# Fitting a nanobody to a charged helical surface

How does a binder grip helices whose few hydrophobic side chains lie among acids and bases? It must cover the nonpolar patches without stranding the neighbouring charges. That is the problem posed by this target, an extradiol ring-cleavage dioxygenase LigAB LigA subunit domain-containing protein from Chromatiales.

Target sequence: MTRLIELLKRLGADAKLAEVYKRNPQKVMEETGLNKEEMMLLKEGDTKKLKDATGLGSLKKTNIIVKAYDQ

Starting nanobody: EVQLQASGGGLVQAGGSLRLSCAASGSDFVVITWAWYRQSPGKERELVAKSILDITDYADSVKGRFTISNDAAKNTVDLQMNSLKPEDTAVYYCNARLFTAYGDGVVAHSVWGQGTQVTVSS

Modelled complex:
Amino acid sequence: MTRLIELLKRLGADAKLAEVYKRNPQKVMEETGLNKEEMMLLKEGDTKKLKDATGLGSLKKTNIIVKAYDQ
Amino acid sequence: EVQLQASGGGLVQAGGSLRLSCAASGSDFVVITWAWYRQSPGKERELVAKSILDITDYADSVKGRFTISNDAAKNTVDLQMNSLKPEDTAVYYCNARLFTAYGDGVVAHSVWGQGTQVTVSS
């Protein structure tokens, strides 16, 4: 889950990466090296499941992106 | 197009330290992976350190001595090299895996910096 956690944090912090993700989410997941489980969780976009799997306390879903915000 | 500029090499005594830096410049890109490679005469280029989304990985030969770090806002990556050994003598290269815009989509590709010589004398 480490790569999924770091991707979610970066999507919340990096507007350029978030824009790239919106255009091609599959390519971003592949290039960041997410495993199949991580990709399935992110593609589903269920914030409850993502919180349970990652332990991240603040997740926000905008359009097709789930982002992590500290606090 | 995106270009990488490496700096910080030089000559140092065994046990000493050096800090390499690499900066990416260009328009409309996002760096996903930073890496440092090195090549000694007569050997193949080898991976020294990699940072993907701030997750770091190191060659066994440099673990505990080298630290990769990056600044996403500045598009830079550094390699702090401590406890240097003569075996660390090599030309060091930075590499970035990045996204650039292509039409309505994006393209991922790698870019290489120029080599910088590191020489460690006994």
């Amino acid at each position: 889950m480490t790569r999924l956690i770091e991707l979610l944090k970066r999507l919340g912090a990096d507007a350029k990466l978030a824009e790239v993700y919106k255009r091609n989410p599959q390519k971003v997941m592949e290039e960041t090296g997410l495993n199949k489980e991580e990709m399935m969780l992110l593609k589903e976009g269920d914030t409850k499941k993502l919180k349970d799997a990652t332990g991240l306390g603040s997740l926000k879903k905008t359009n097709i992106i789930v982002k992590a915000y500290d606090q | 197009e995106v270009q990488l500029q490496a700096s910080g090499g030089g000559l140092v005594q065994a046990g000493g330290s050096l800090r390499l830096s690499c900066a990416a410049s260009g328009s409309d890109f996002v760096v996903i992976t930073w890496a440092w490679y090195r090549q000694s005469p007569g050997k193949e280029r080898e991976l020294v350190a990699k940072s993907i989304l701030d997750i770091t990985d190191y060659a066994d030969s440099v673990k505990g001595r080298f630290t990769i770090s990056n600044d996403a806002a500045k598009n830079t990556v550094d390699l702090q090299m401590n406890s240097l050994k003569p075996e660390d003598t090599a030309v060091y290269y930075c590499n970035a895996r990045l996204f650039t815009a292509y039409g309505d989509g994006v393209v991922a590709h790698s870019v290489w910096g120029q080599g910088t010589q590191v020489t460690v004398s006994s």

All structures and outcomes here are computer predictions, with no binding measured. Each candidate is made from, and compared with, the best design so far, called the reference. Mutations are always in the binder, which is numbered sequentially rather than by an antibody scheme.

## 1. L53V and D54Y

Q: In CDR2, L53 contacts target E6, L7, R10 and T32, while D54 sits near the like-charged E6. Is this candidate predicted to be affinity-enhancing, affinity-reducing or neutral?

A: Affinity-reducing. Y54 replaces the repulsion with packing against target E6 and R10, but V53 no longer reaches L7. Losing that hydrophobic contact may outweigh the relief.

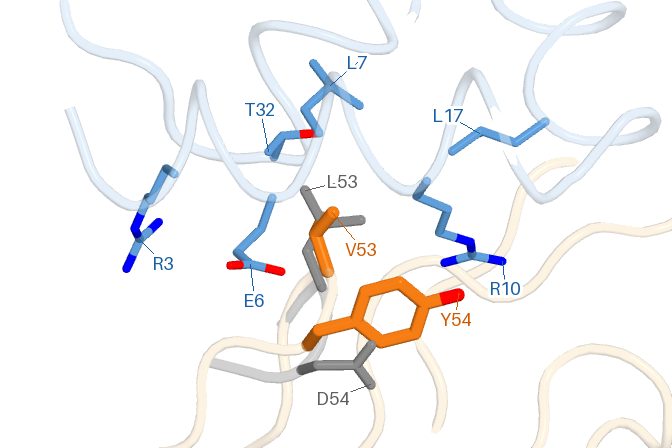
L53V and D54Y near target E6, L7 and R10, with old side chains gray, new ones orange and target residues blue. Only one of the repeated predictions is pictured each time, with dashes for its possible hydrogen bonds; a bond that most other predictions lack is treated as absent in the text.

## 2. V30I

Q: V30 in CDR1 rests against target K16 and L17. Is the predicted effect on affinity enhancing, neutral or detrimental?

A: Detrimental. I30 touches the same residues, so the contacts offer no explanation; the extra bulk may fit poorly.

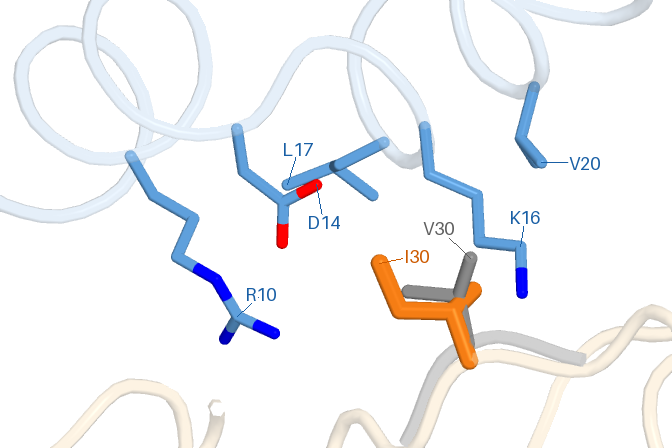
V30I beside target K16 and L17.

## 3. F99R and A101E

Q: In CDR3, F99 lies against target V20, K27, V28 and E31, and A101 grazes R23. Is the candidate predicted to bind more tightly?

A: No; predicted binding is far weaker, and the model cannot place the binder reliably. Trading a ring for a charge beside the target's valines is a plausible cause.

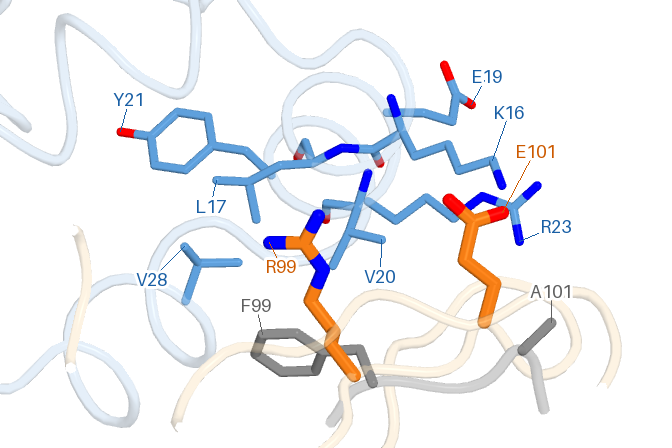
F99R and A101E overlaid on the reference pose, near target V20, R23 and V28.

## 4. A101L

Q: A101 only skims target R23. Classify this candidate's predicted affinity as enhanced, reduced or unchanged.

A: Enhanced, so it becomes the reference. L101 reaches target K16, V20 and R23, probably burying nonpolar surface that alanine leaves open. Binder D28 also gains a salt bridge to target K16, and binder G103 a backbone hydrogen bond to R23.

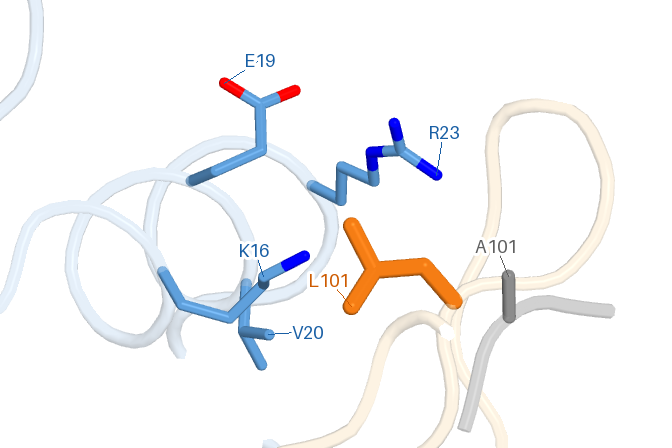
A101L among target K16, V20 and R23.

## 5. F29W and V31Q

Q: In CDR1, F29 brushes target K16, and the V31 backbone hydrogen-bonds to target R10. Classify the predicted effect on affinity.

A: Strongly detrimental. Both contacts survive, but binder D28 and L101 lose target K16, and the G105 backbone loses its bond to target R23. The larger side chains may distort the loops.

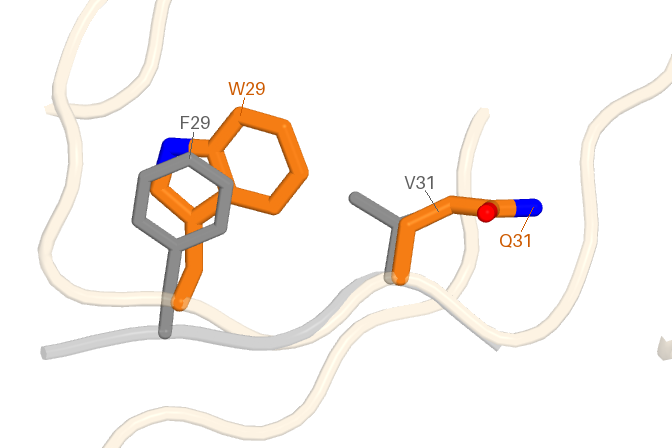
V31Q and F29W, with no target residue close enough to draw.

## 6. F99D and A108R

Q: F99 spans target V20, K27, V28 and E31, and A108 in CDR3 also touches E31. Is tighter binding predicted?

A: No; it is predicted to weaken. R108 forms a salt bridge with target E31, but D99 keeps only its V20 packing and brings a negative charge near E31. The bridge apparently cannot compensate.

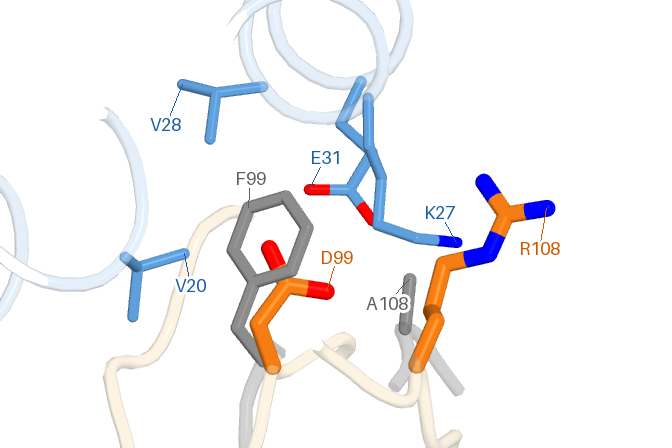
F99D and A108R near target V20, K27, V28 and E31.

## 7. D54T and A108L

Q: D54 lies near the acidic target E6, and A108 touches target E31. Is the candidate predicted to be affinity-enhancing, affinity-reducing or neutral?

A: Affinity-enhancing, and both mutations carry forward. T54 turns repulsion into a hydrogen bond with E6, L108 stays against E31, and binder T33 gains a hydrogen bond to E31. Charge relief is a likely contributor, though neither mutation is tested alone.

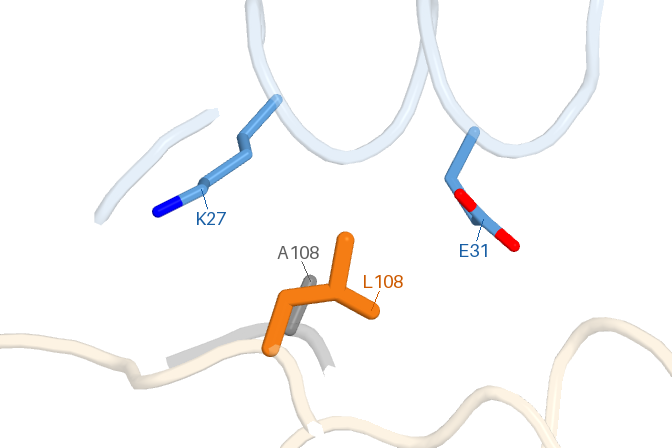
A108L beside target K27 and E31.

## 8. I55V and G105S

Q: I55 in CDR2 contacts target T2, R3 and E6, and the G105 backbone in CDR3 hydrogen-bonds to target R23. Is the predicted effect enhancing, neutral or detrimental?

A: Neutral, so the reference stays. V55 gives up target T2, and S105 makes no lasting contact, suggesting that both lost interactions are dispensable.

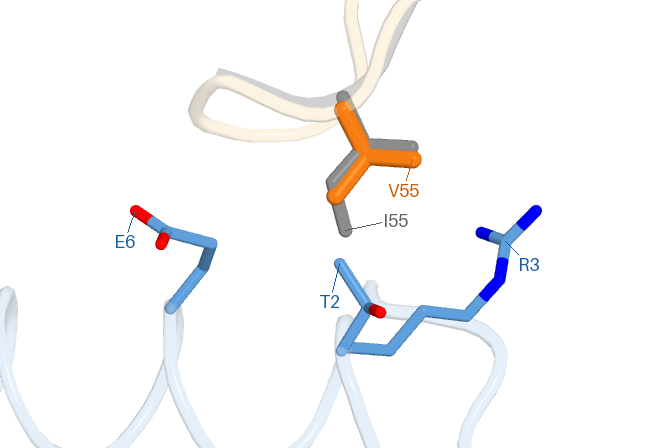
I55V beside target T2, R3 and E6.

## 9. I32V and I52V

Q: Binder I32 in CDR1 touches target E31, and I52 in CDR2 touches target T32. Is the candidate predicted to bind more tightly?

A: Yes, and it becomes the reference. Both valines keep those contacts, and binder V30 gains target K16. Smaller side chains may let the surfaces settle together, but their separate contributions are unknown.

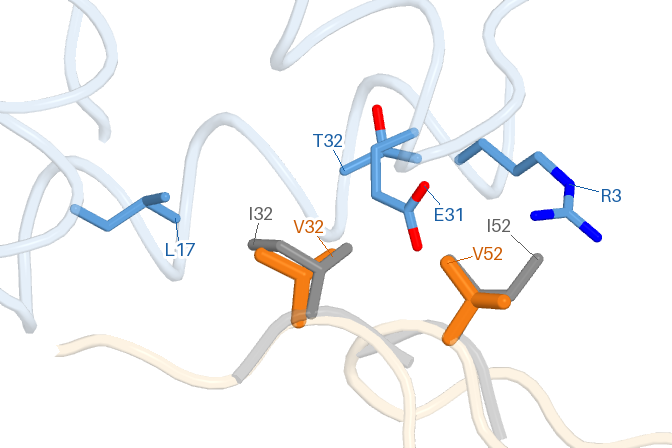
I32V and I52V near target E31 and T32.

## 10. V30T

Q: V30 sits against target K16, L17 and V20. Classify this candidate's predicted affinity.

A: Essentially unchanged, so V30 stays. T30 hydrogen-bonds to target R10 and D14 but loses V20. The new bonds may merely repay the lost packing and the cost of taking a hydroxyl out of water.

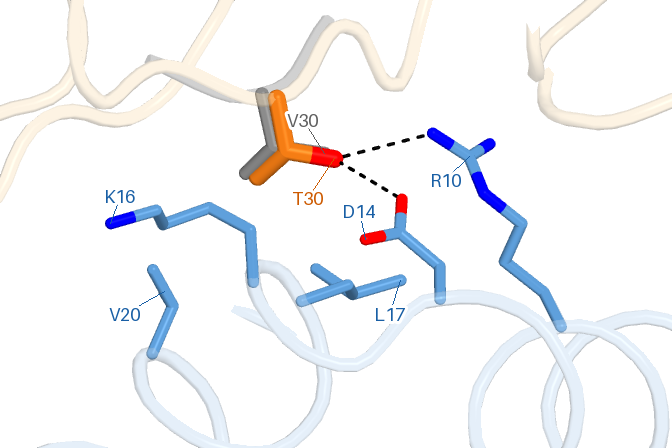
V30T among target R10, D14, K16, L17 and V20.

## 11. L53T and R97Y

Q: L53 contacts target E6, L7, R10 and T32, while R97 in CDR3 forms a salt bridge with target E31. What effect on affinity is predicted?

A: A severely detrimental one, with no dependable binding geometry. A hydrophobic contact and a charge pair are removed together, and either could be responsible.

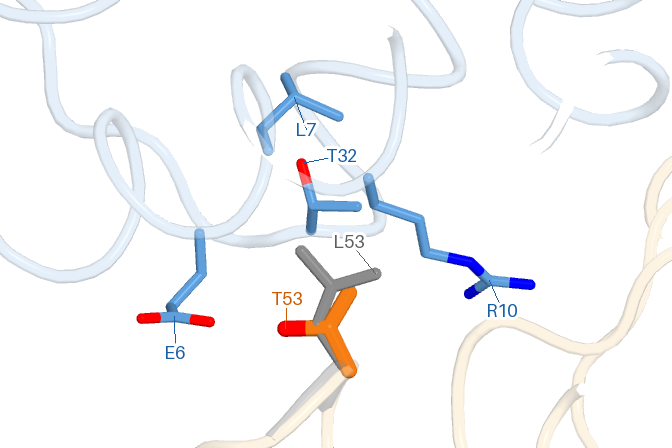
L53T near target E6, L7, R10 and T32.

## 12. F99T and D104A

Q: F99 covers target V20, K27, V28 and E31, while D104 in CDR3 lightly touches target R23. Is tighter binding predicted?

A: No; predicted binding is far weaker, and the binder's placement is uncertain. Losing the ring is the likelier cause, since D104 makes so little contact.

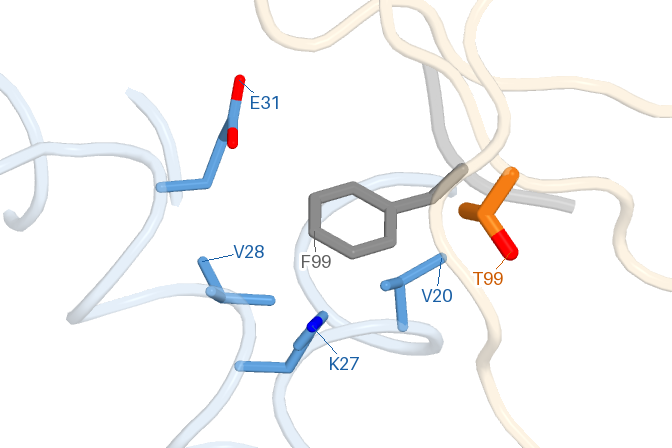
F99T near target V20, K27, V28 and E31.

## 13. F99T and G103S

Q: F99 lies on that same target patch, and the G103 backbone hydrogen-bonds to target R23. Is this pairing predicted to enhance affinity, reduce it or leave it unchanged?

A: It reduces predicted affinity sharply. T99 reaches only target V20, and S103 loses the bond, although the binder's Y102 backbone picks up R23. Every candidate replacing F99 fares worse, which suggests the ring matters, though each carries a second mutation.

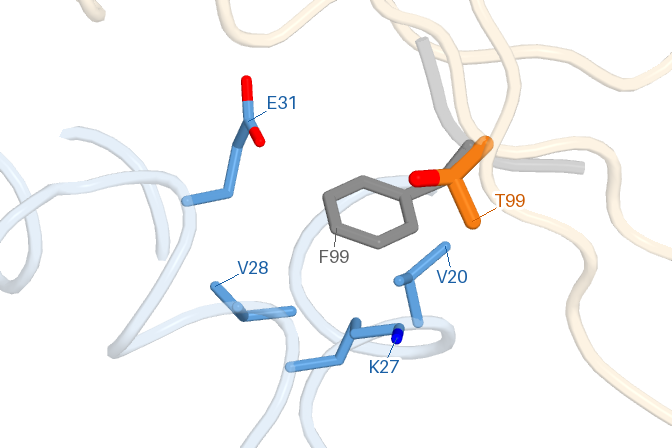
F99T facing target V20, K27, V28 and E31.

## 14. V52T and L53W

Q: V52 touches target T32, and L53 meets target E6, L7, R10 and T32. Classify the predicted effect on affinity.

A: Detrimental. W53 adds target L17, but T52 loses T32, and the hydrogen bonds from binder V31 to target R10 and binder T33 to target E31 disappear. The bulky ring may push CDR1 out of position.

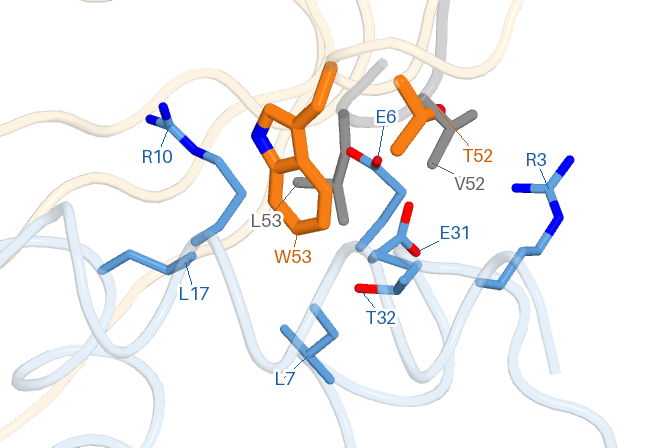
L53W and V52T near target L7, R10, L17 and T32.

## 15. G105S

Q: G105 now only grazes target R23. Is the candidate predicted to bind more tightly?

A: No, predicted binding is essentially unchanged, and G105 stays. S105 makes no steady contact, while the binder's V106 backbone gains a hydrogen bond to target K27. Position 105 seems peripheral.

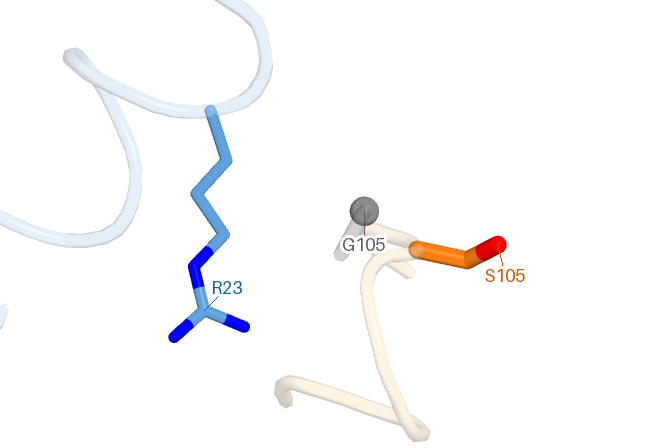
G105S near target R23.

## 16. D104S and V106P

Q: In CDR3, D104 skims target R23, and V106 contacts target V20, R23 and N24. Is the candidate predicted to be affinity-enhancing, affinity-reducing or neutral?

A: Affinity-reducing. S104 still skims R23, but P106 loses N24. Target R23 also trades its bond with the binder's G103 backbone for one with L101, suggesting that proline reshapes the loop.

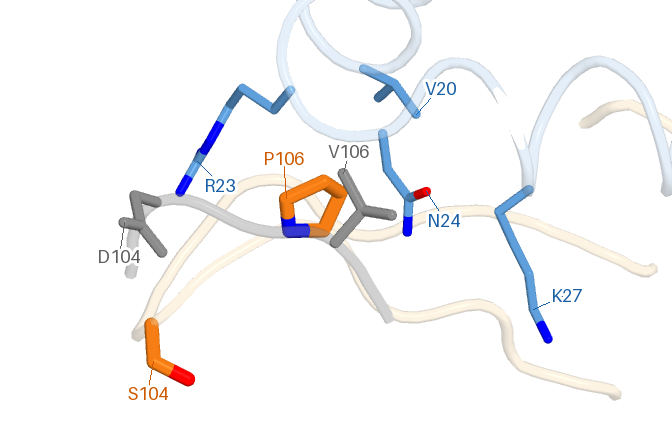
V106P and D104S near target V20, R23 and N24.

## What this target wants

The best design is candidate 9, which carries I32V, I52V, D54T, A101L and A108L. It is predicted to bind far better than the start, with a confidently modelled interface.

Final sequence: EVQLQASGGGLVQAGGSLRLSCAASGSDFVVVTWAWYRQSPGKERELVAKSVLTITDYADSVKGRFTISNDAAKNTVDLQMNSLKPEDTAVYYCNARLFTLYGDGVVLHSVWGQGTQVTVSS

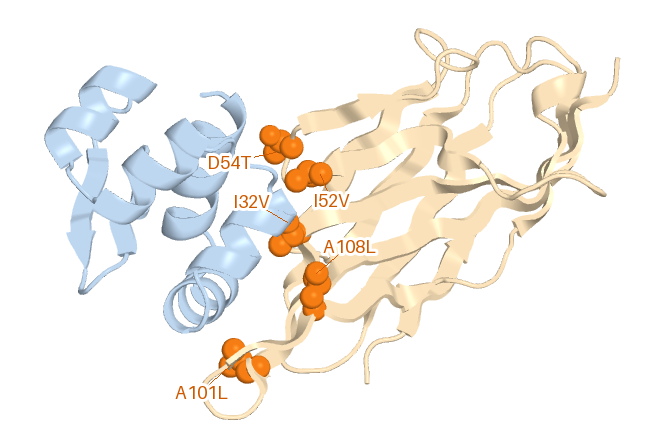
The final complex, with the target pale blue, the binder pale orange and mutated side chains as orange spheres.

The predictions favor nonpolar coverage around target V20: an aromatic ring at binder position 99, leucine at 101 and valines at 30 and 106. Near target L7, they favor a medium-sized leucine at 53, with a neutral hydrogen-bonding threonine at 54 facing target E6. Target E31 is met by binder R97's salt bridge, T33's hydrogen bond and L108's packing, with compact valines at 32 and 52 against target E31 and T32. Backbone bonds from binder V31 and G103 hold target R10 and R23.

The predictions argue against acids near target E6 or E31, charged or small polar residues at binder position 99, extra bulk in CDR1 or at 53, and proline at 106. Most of these lessons come from paired mutations and remain inferences.